User: The target is the FKBP-type PPIase domain of trigger factor from Ehrlichia ruminantium. Its site combines aromatic and aliphatic residues on strands and helices with several loops. The binder is an antibody Fv.

Target: GDKVVVDYQNRIKGKMLKGGDTKDLAVIVGRGLVLKDFEDQLIGMKIGESKSFPIQFPDNYGVAYLVGKSADVSVTVKNIFMMKAI

Starting design: VH: EVQLVQSGAEVKKPGASVKVSCKASGYTFTDYYIHWVRQAPGQGLEWIGGILPKNGKAKYRQKFQGRVTMTADTSTSTVYMELSSLRSEDTAVYYCARDPYGIDNPFPENPEEVWGQGTLVTVSS VL: DVQVTQSPSSLSASVGDRVTITCRSSQSLQDFFKTNLLSWYLHKPGKAPQLLIYEASKRQSGVPDRFSGSGSGTDFTLTISSLQPEDFATYYCMQNFLKPFTFGQGTKVEIK

A model of the two together, with the target as the first chain:
Amino acid sequence: GDKVVVDYQNRIKGKMLKGGDTKDLAVIVGRGLVLKDFEDQLIGMKIGESKSFPIQFPDNYGVAYLVGKSADVSVTVKNIFMMKAI
Amino acid sequence: EVQLVQSGAEVKKPGASVKVSCKASGYTFTDYYIHWVRQAPGQGLEWIGGILPKNGKAKYRQKFQGRVTMTADTSTSTVYMELSSLRSEDTAVYYCARDPYGIDNPFPENPEEVWGQGTLVTVSS
Amino acid sequence: DVQVTQSPSSLSASVGDRVTITCRSSQSLQDFFKTNLLSWYLHKPGKAPQLLIYEASKRQSGVPDRFSGSGSGTDFTLTISSLQPEDFATYYCMQNFLKPFTFGQGTKVEIK
Repeated sequence: GDKVVVDYQNRIKGKMLKGGDTKDLAVIVGRGLVLKDFEDQLIGMKIGESKSFPIQFPDNYGVAYLVGKSADVSVTVKNIFMMKAI
Repeated sequence: EVQLVQSGAEVKKPGASVKVSCKASGYTFTDYYIHWVRQAPGQGLEWIGGILPKNGKAKYRQKFQGRVTMTADTSTSTVYMELSSLRSEDTAVYYCARDPYGIDNPFPENPEEVWGQGTLVTVSS
Repeated sequence: DVQVTQSPSSLSASVGDRVTITCRSSQSLQDFFKTNLLSWYLHKPGKAPQLLIYEASKRQSGVPDRFSGSGSGTDFTLTISSLQPEDFATYYCMQNFLKPFTFGQGTKVEIK
């Protein structure tokens, strides 16, 4: 449920995609607002930490050129905001 | 010029099947999903499913699963949608539409969505 | 499945009026590239639907400047800045973030 603000880069086969270098993206972990594999990688990261990992787009993804593709993601956590339940 | 031309209107009885064709021209047929959308009288637009001709794989809305089959014939550049066990509520205009994004064309500057002219399917006793 | 809901279901307006239609999604439609995968369509009886706005705010080629889209995440708006006689139609939003794609229930824009 925490809000995480990240910078990230996405590459397919070593090439950065248009829009794949994003700063200050806000992600609310556990809400299913982005790909689950990406959200899972953010769990336990600290402010200032960088991590690189692959993600898989699902076969029901809406954007044709991403269906079933794997992207290499590099992410840096900029901020973490604790969100109160209730 | 990208075009989708659909087969003509059909009148069917409940329990029958209908197969609507959608012939594509003017682009690389195998590179784009074809979607099917319908509109029943007095109702909104409803996505039925979509197929990628390159591999023949289709995804369907759950309410149609088991009753709908989408196929593609690459030799004639034609997609088919077959709907079985027809009911009166299946009366609708059925459209095919080409996805604006190709499977190998990331972030096109001018995506083009193309629709067929529509096919009226009437289910009546 | 992702649900999208439009408001209002119908409205009456005069030529020259500013018209605003909203669309709300059950989950964010913003992808990794900050692209909002929400489209707006115009539909008239007897004709195929016409794409007006894609990616929430981008106008399809040939669509007049009076049509604009805005919003991000879960809340989106279609605006017609000065309604013309040819704009009386039913408008739909559609999410294309995840299959199955889903349409809003439609907004019928009628002559007052």

How do they meet?

Advisor: The structures, and every judgment of whether binding rises, falls or holds, are computed rather than measured. H: and L: mark the heavy and light chains, each numbered sequentially; target residues have no prefix.

In CDR-L1, L:Phe32 lies against Tyr8, Val34, Leu35, Phe38, Ile55 and Phe57, while L:Phe33 covers Asn10, Leu17, Gly19, Gly20 and Leu66. CDR-L3 follows the Asn60 to Gly62 loop, and CDR-H3 reaches Leu17, Lys18 and Tyr65.

User: Would H:p.Phe107Leu/L:p.Phe32Thr/L:p.Lys34Val strengthen the grip?

Advisor: No, predicted binding stays roughly where it was, and the start remains the current lead. L:Thr32 gives up much of the ring's hydrophobic contact but hydrogen-bonds to Asn10, which may compensate. L:Val34 meets Val63 instead of Thr22 and Leu25, and H:Leu107 loses Tyr65.

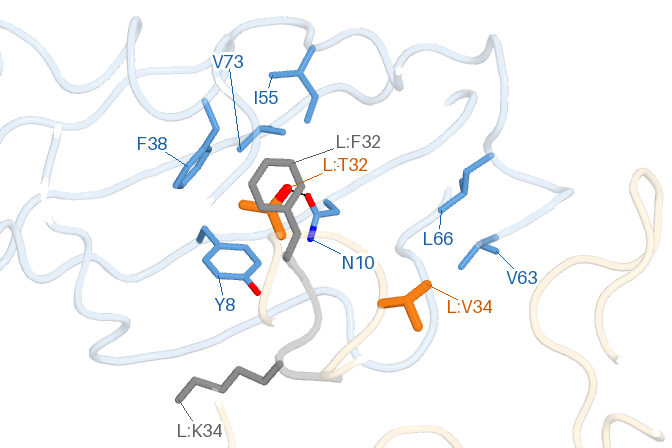
L:p.Phe32Thr/L:p.Lys34Val near Tyr8, Asn10, Phe38 and Val63, with old side chains gray, new ones orange and target residues blue. Throughout, dashed lines are the polar contacts of just the one model drawn; the description keeps to bonds found in a majority of the models.

User: With H:p.Tyr33Arg/H:p.Phe107Glu/L:p.Lys99Leu, would the binder hold more firmly?

Advisor: No, less firmly in the prediction. H:Glu107 bonds to the Lys18 backbone but leaves Leu17 and Tyr65. H:Arg33, in CDR-H1, adds a bond to the Gly62 backbone, and L:Leu99 keeps its main-chain bonds to Asn60. Trading two aromatic rings for charges may cost more than the new bonds return.

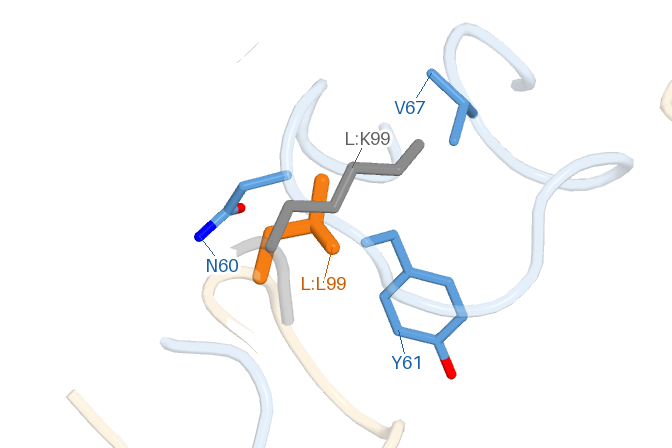
L:p.Lys99Leu beside Asn60 and Tyr61.

User: Is L:p.Asp31Val/L:p.Phe33Tyr/L:p.Lys99Asn tighter or looser than the current lead?

Advisor: Looser, as modelled. The pose shifts, and L:Tyr33 lies on Tyr8, Thr22 and Leu25, away from the patch around Leu17 that phenylalanine covers. That loss may outweigh L:Val31 settling against Tyr61 and the extra bonds from L:Asn99 to the Asn60 and Tyr61 backbone.

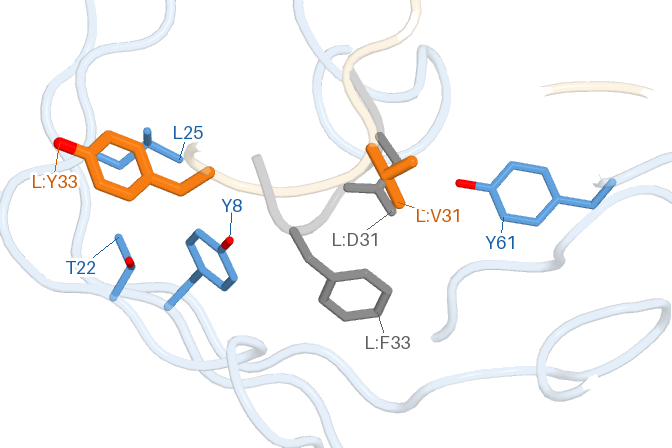
L:p.Phe33Tyr/L:p.Asp31Val near Tyr8, Thr22, Leu25 and Tyr61, with the old binder laid onto the new pose.

User: How does H:p.Glu109Asp/L:p.Gln30Arg/L:p.Lys34Met stack up?

Advisor: Slightly ahead in predicted binding, so it becomes the current lead. L:Met34 keeps lysine's contacts with Thr22 and Leu25 and adds Tyr8, plausibly because an uncharged chain suits these strand residues. H:Asp109 only grazes Lys18, as L:Arg30 does Leu25. Nearby, L:Asp31 gains a hydrogen bond to Tyr61. No single edit can take the credit.

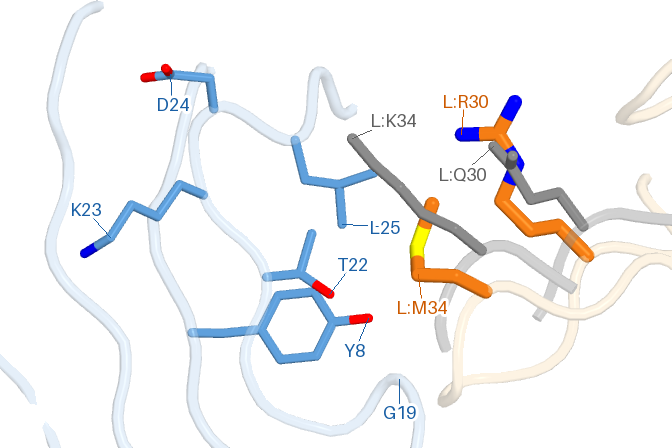
L:p.Lys34Met/L:p.Gln30Arg near Tyr8, Thr22 and Leu25.

User: Is H:p.Pro100Met/H:p.Phe107Asn/L:p.Arg30Leu stronger than this new lead?

Advisor: No, it is computed to be equivalent, and is not kept. H:Asn107 exchanges contact with Val63 for a bond to the Lys18 backbone. Position H:100 makes no lasting contact with either side chain, and L:30 stays peripheral, which may explain the tolerance.

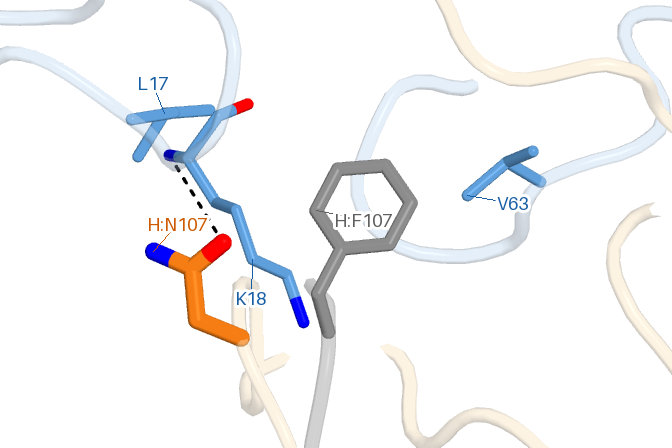
H:p.Phe107Asn near Leu17, Lys18 and Val63.

User: Does H:p.Tyr33Trp/H:p.Asp109Gln/L:p.Asp31Ile reduce the hold?

Advisor: Yes, the predicted hold is reduced. L:Ile31 still touches Tyr61, but its side chain cannot hydrogen-bond to it, and the bulkier H:Trp33 has less contact with Ala64. H:Gln109 stays marginal. CDR-L1 also loses bonds to Tyr8 and Leu33, so several small losses may add up.

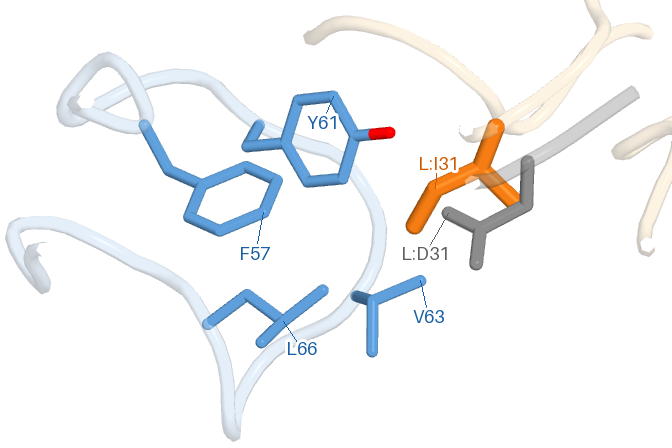
L:p.Asp31Ile near Phe57, Tyr61 and Val63.

User: Would H:p.Pro106Ile/H:p.Asp109Glu/L:p.Asp31Asn strengthen binding?

Advisor: No, modelled binding hardly moves, and the current lead stays. H:Ile106 keeps Tyr65 but loses Leu17, H:Glu109 has no stable partner, and L:Asn31 loses the Tyr61 bond. New contacts from H:Tyr101 and H:Phe107 to Tyr65 may offset this.

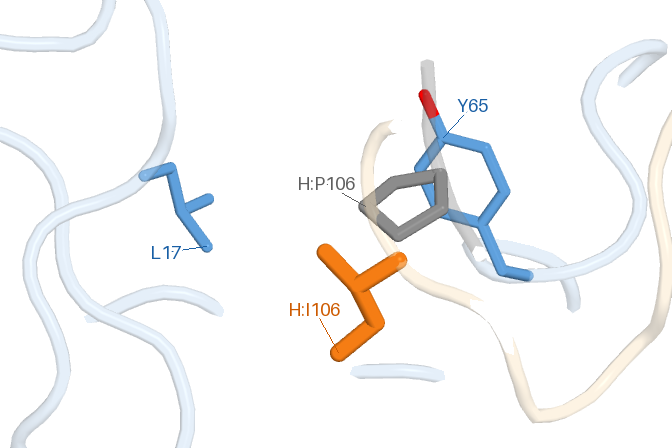
H:p.Pro106Ile beside Leu17 and Tyr65.

User: Would the binder hold more firmly with H:p.Gly102Tyr/H:p.Asn105Phe/L:p.Met34Thr?

Advisor: No, about as firmly by prediction, so these edits are dropped. H:Phe105 gains Ile12, Leu17 and Tyr65, but H:Pro106 loses Tyr65 and H:Tyr102 adds little. L:Thr34 gives up Leu25 while hydrogen-bonding to Tyr8, Gly19 and Thr22, so a small polar residue seems acceptable in this pose.

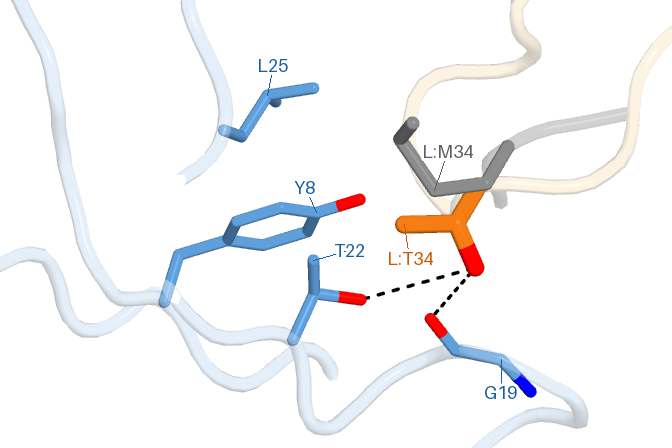
L:p.Met34Thr among Tyr8, Gly19, Thr22 and Leu25.

User: Is H:p.Pro106Asp/L:p.Asp31Phe/L:p.Phe97His tighter or looser?

Advisor: Probably looser, though the prediction leaves doubt. H:Asp106 swaps Leu17 and Tyr65 for a salt bridge to Lys15. L:Phe31 meets Phe57, Tyr61 and Leu66 but loses its hydrogen bond to Tyr61, while L:His97 gains one. These mixed changes do not clearly explain the result.

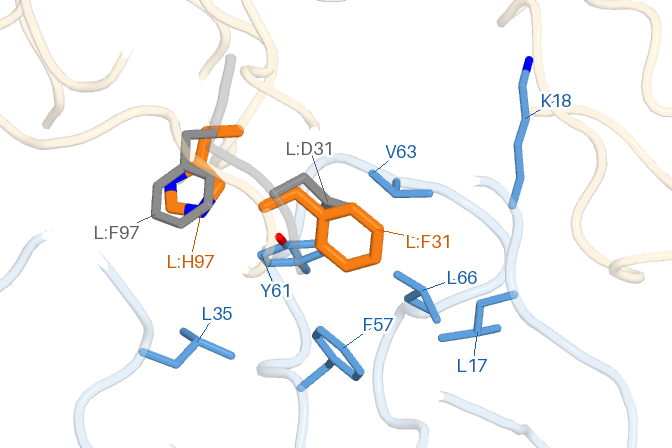
L:p.Asp31Phe/L:p.Phe97His near Phe57, Tyr61 and Leu66.

User: How does H:p.Ile103Ala/L:p.Asp31Arg/L:p.Lys99Tyr compare with the current lead?

Advisor: Ahead on computed binding, and it takes over. L:Tyr99 keeps the main-chain bonds to Asn60 and spreads across Asn60, Tyr61 and Gly62, as a flat ring can. L:Arg31 leaves Tyr61 and only skims the Gly32 to Leu35 loop, while H:Ala103 remains peripheral.

The pose also shifts: L:Arg30 now bonds to Tyr8 and Thr22, and L:Met34 lies on Leu17, Gly19, Gly20 and Phe57. The gain may come from this rearrangement, the tyrosine, or both.

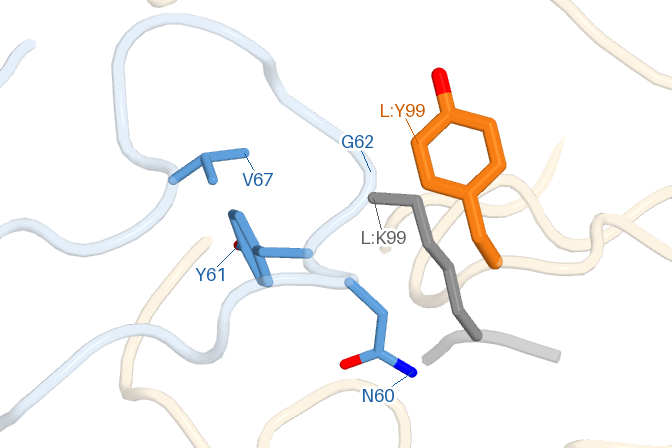
L:p.Lys99Tyr beside Asn60, Tyr61 and Gly62.

User: Is L:p.Arg30Leu/L:p.Arg31Asp/L:p.Met34Lys a stronger binder?

Advisor: No, it is predicted to be far weaker. The pose moves again, and L:Leu30 loses both of arginine's bonds. L:Lys34 leaves methionine's patch for Thr22, perhaps because burying a charge there is costly. L:Asp31 regains its Tyr61 bond without rescuing the design.

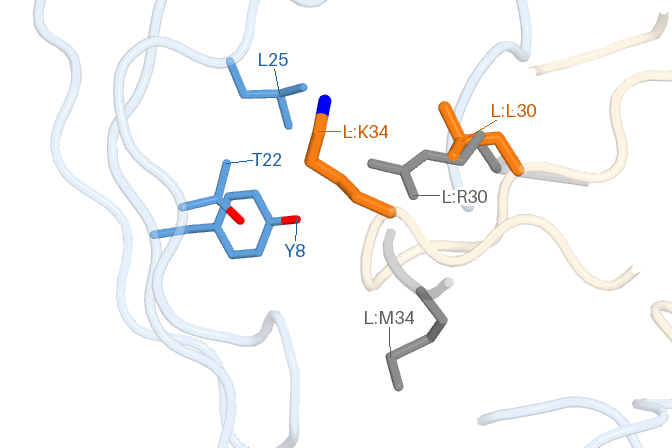
L:p.Met34Lys/L:p.Arg30Leu near Tyr8, Thr22 and Leu25, with the old binder overlaid on the new pose.

User: Does H:p.Asp104Glu/H:p.Asn105Glu/H:p.Phe107Leu weaken the hold?

Advisor: No, the modelled hold becomes firmer, making this the current lead. Both glutamates, like their predecessors, merely brush Tyr65. H:Leu107 keeps contact with Lys18 and Val63 but loses Leu66 and a main-chain bond to Lys18, while H:Asp109 now rests against Lys18. A more acidic CDR-H3 may suit that lysine, but the contacts explain little of the gain.

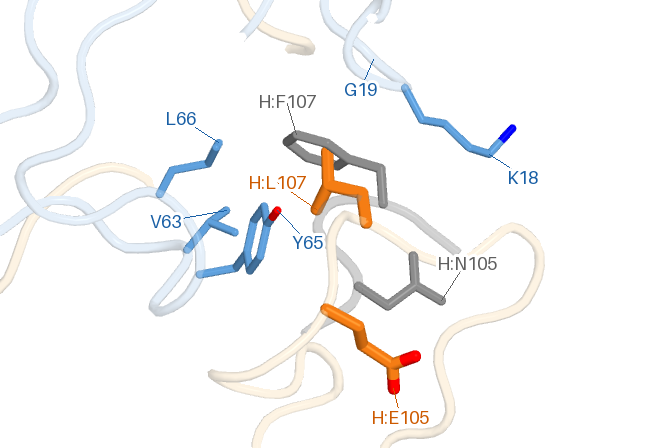
H:p.Phe107Leu/H:p.Asn105Glu near Lys18, Val63 and Tyr65.

User: Would L:p.Arg30Leu/L:p.Met34Lys/L:p.Tyr99Lys strengthen the grip?

Advisor: No, it greatly weakens the predicted grip. L:Leu30 loses the Tyr8 bond and the Leu25 contact. L:Lys34 touches only Thr22, where methionine reaches Leu17, Gly19, Gly20, Phe57 and Leu66. L:Lys99 preserves the Asn60 bonds but covers less of that loop. Lost packing in both light-chain loops is a likely cause.

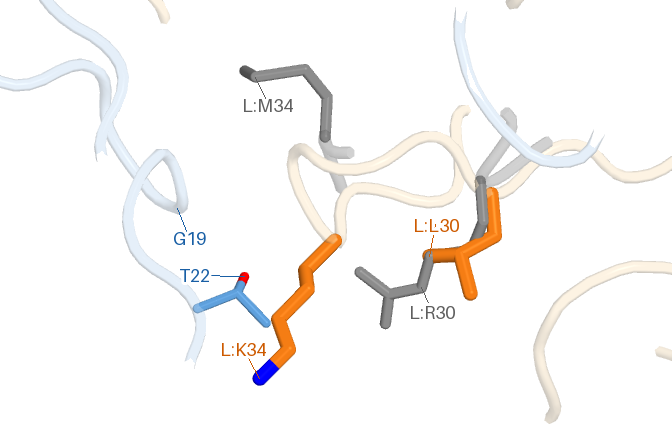
L:p.Met34Lys/L:p.Arg30Leu near Gly19 and Thr22, with the old binder superposed on the new pose.

User: With H:p.Glu104Asp/L:p.Met34Lys/L:p.Tyr99Lys, would it hold more firmly?

Advisor: No, less firmly, as computed. H:Asp104 still just grazes Tyr65, while the two lysines again forfeit packing. L:Arg30 is retained, and the milder decline than in the previous design suggests it helps, although its Tyr8 bond is lost here too.

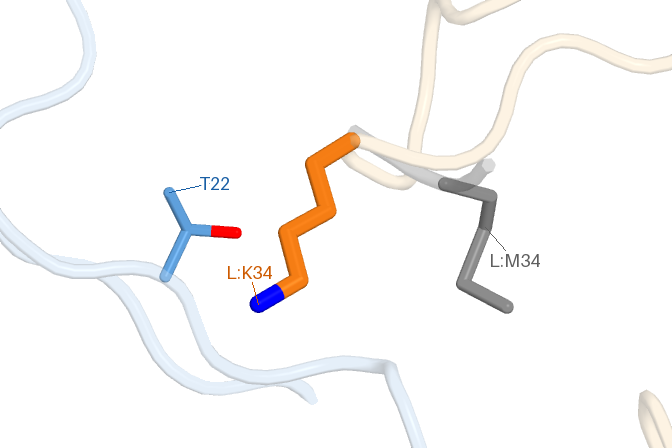
L:p.Met34Lys beside Thr22, with the old binder laid onto the new pose.

User: Is L:p.Arg31Asp/L:p.Phe32Glu/L:p.Met34Lys tighter or looser?

Advisor: Far looser in the prediction. In a shifted pose, L:Glu32 loses the ring's contacts with Phe57, Pro58 and Tyr61 and sits among hydrophobic residues close to Glu39, which probably repels it. L:Lys34 retreats to Leu25, and L:Asp31 again bonds to Tyr61.

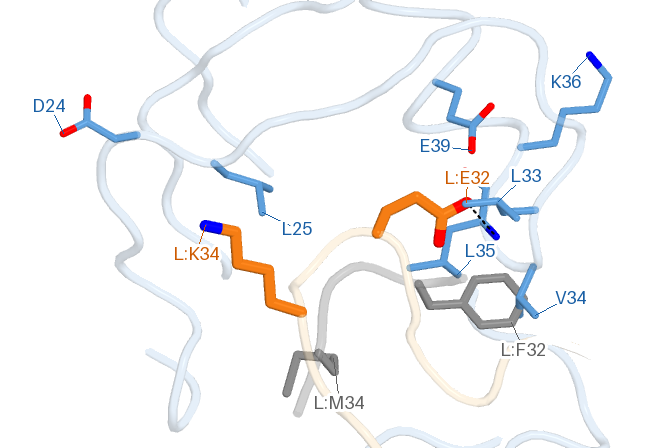
L:p.Phe32Glu/L:p.Met34Lys near Leu25, Leu35 and Glu39, with the old binder overlaid on the new pose.

User: Where does H:p.Gly102Asp/L:p.Arg30Gln/L:p.Met34Arg stand against the current lead?

Advisor: Far behind on modelled binding. L:Arg34 forms a salt bridge with Asp21 and bonds to the Gly19 and Asp21 backbone, but abandons Leu17, Phe57 and Leu66. L:Gln30 loses Tyr8, and H:Asp102 stays at the fringe. The new polar contacts apparently cannot replace what is lost.

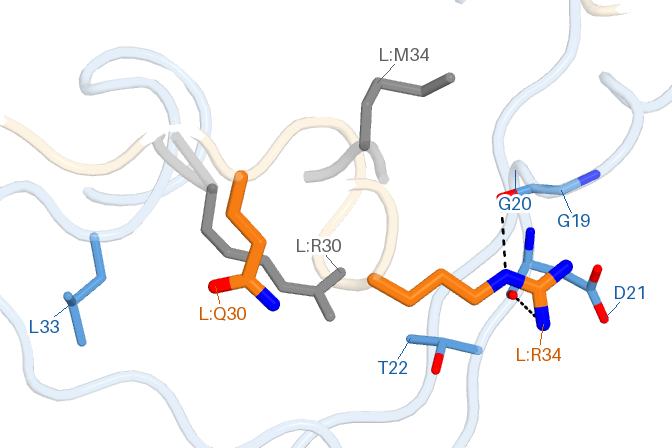
L:p.Met34Arg/L:p.Arg30Gln near Gly19, Asp21 and Leu33.

User: Does H:p.Asp109Glu/L:p.Arg31Phe/L:p.Phe33His reduce the hold?

Advisor: Yes, the expected hold falls sharply. In the current lead, L:Phe33 sits among Tyr8, Val34, Phe38, Phe53, Ile55 and Val73. The pose shifts, and the smaller, more polar histidine lies by Phe57 and Tyr61 instead. Leaving that hydrophobic pocket is the likeliest cost, since L:Phe31 gains packing and H:Glu109 keeps the Lys18 salt bridge.

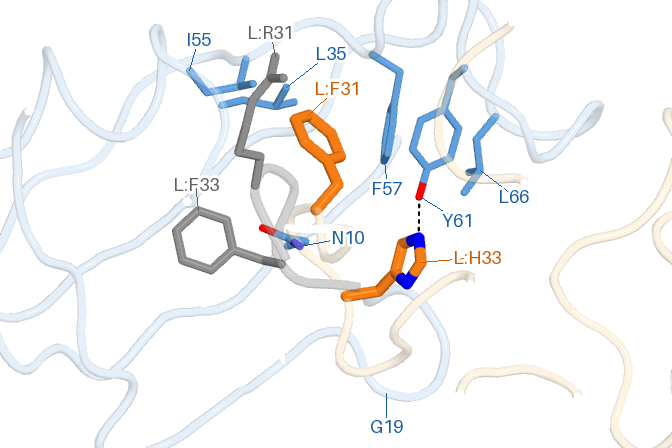
L:p.Phe33His/L:p.Arg31Phe near Leu35, Ile55, Phe57 and Tyr61, with the old binder superposed on the new pose.

User: Is H:p.Glu104Asp/L:p.Arg30Gln/L:p.Met34Lys stronger than the current lead?

Advisor: No, far weaker by prediction. L:Gln30 loses the Tyr8 bond, and L:Lys34 trades methionine's nonpolar patch for bonds to Tyr8 and Thr22, apparently a poor exchange. H:Asp104 remains marginal, while the Lys18 salt bridge passes from H:Asp109 to H:Glu105.

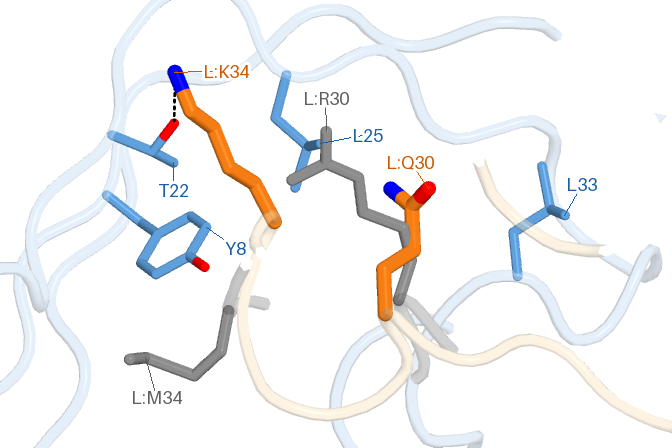
L:p.Met34Lys/L:p.Arg30Gln near Tyr8, Thr22 and Leu25, with the old binder laid onto the new pose.

User: Which design is best overall?

Advisor: The current lead, carrying H:p.Ile103Ala/H:p.Asp104Glu/H:p.Asn105Glu/H:p.Phe107Leu/H:p.Glu109Asp and L:p.Gln30Arg/L:p.Asp31Arg/L:p.Lys34Met/L:p.Lys99Tyr. It is predicted to bind far better than the start, with moderate confidence in the modelled interface.

Final design: VH: EVQLVQSGAEVKKPGASVKVSCKASGYTFTDYYIHWVRQAPGQGLEWIGGILPKNGKAKYRQKFQGRVTMTADTSTSTVYMELSSLRSEDTAVYYCARDPYGAEEPLPDNPEEVWGQGTLVTVSS VL: DVQVTQSPSSLSASVGDRVTITCRSSQSLRRFFMTNLLSWYLHKPGKAPQLLIYEASKRQSGVPDRFSGSGSGTDFTLTISSLQPEDFATYYCMQNFLYPFTFGQGTKVEIK

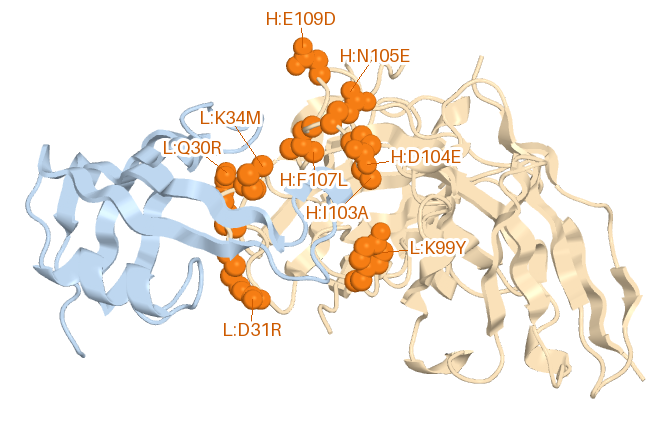
The whole final complex, with the target pale blue, the binder pale orange and side chains that differ from the start as orange spheres.

User: What does this target want from a binder?

Advisor: The predictions favor a hydrophobic CDR-L1 tip: L:Phe33 in the pocket lined by Phe38, Phe53 and Ile55, L:Phe32 against Phe57 and Tyr61, and L:Met34 across Leu17, Gly19 and Leu66. Beside them, L:Arg30 supplies a long hydrogen-bond donor for Tyr8. CDR-L3 holds the Asn60 to Gly62 loop through main-chain bonds, with aromatic rings at L:97 and L:99. Near Lys18, the favored CDR-H3 is acidic, with leucine at H:107, though that position tolerates some variety.

In the final pose, the predictions disfavor lysine or arginine at L:34, glutamate at L:32, histidine at L:33, and leucine or glutamine at L:30. Because the edits come in groups, each preference is an inference. Together they suggest that a new hydrogen bond or salt bridge seldom repays lost hydrophobic packing here, and that a position's tolerance needs reassessing whenever the pose shifts.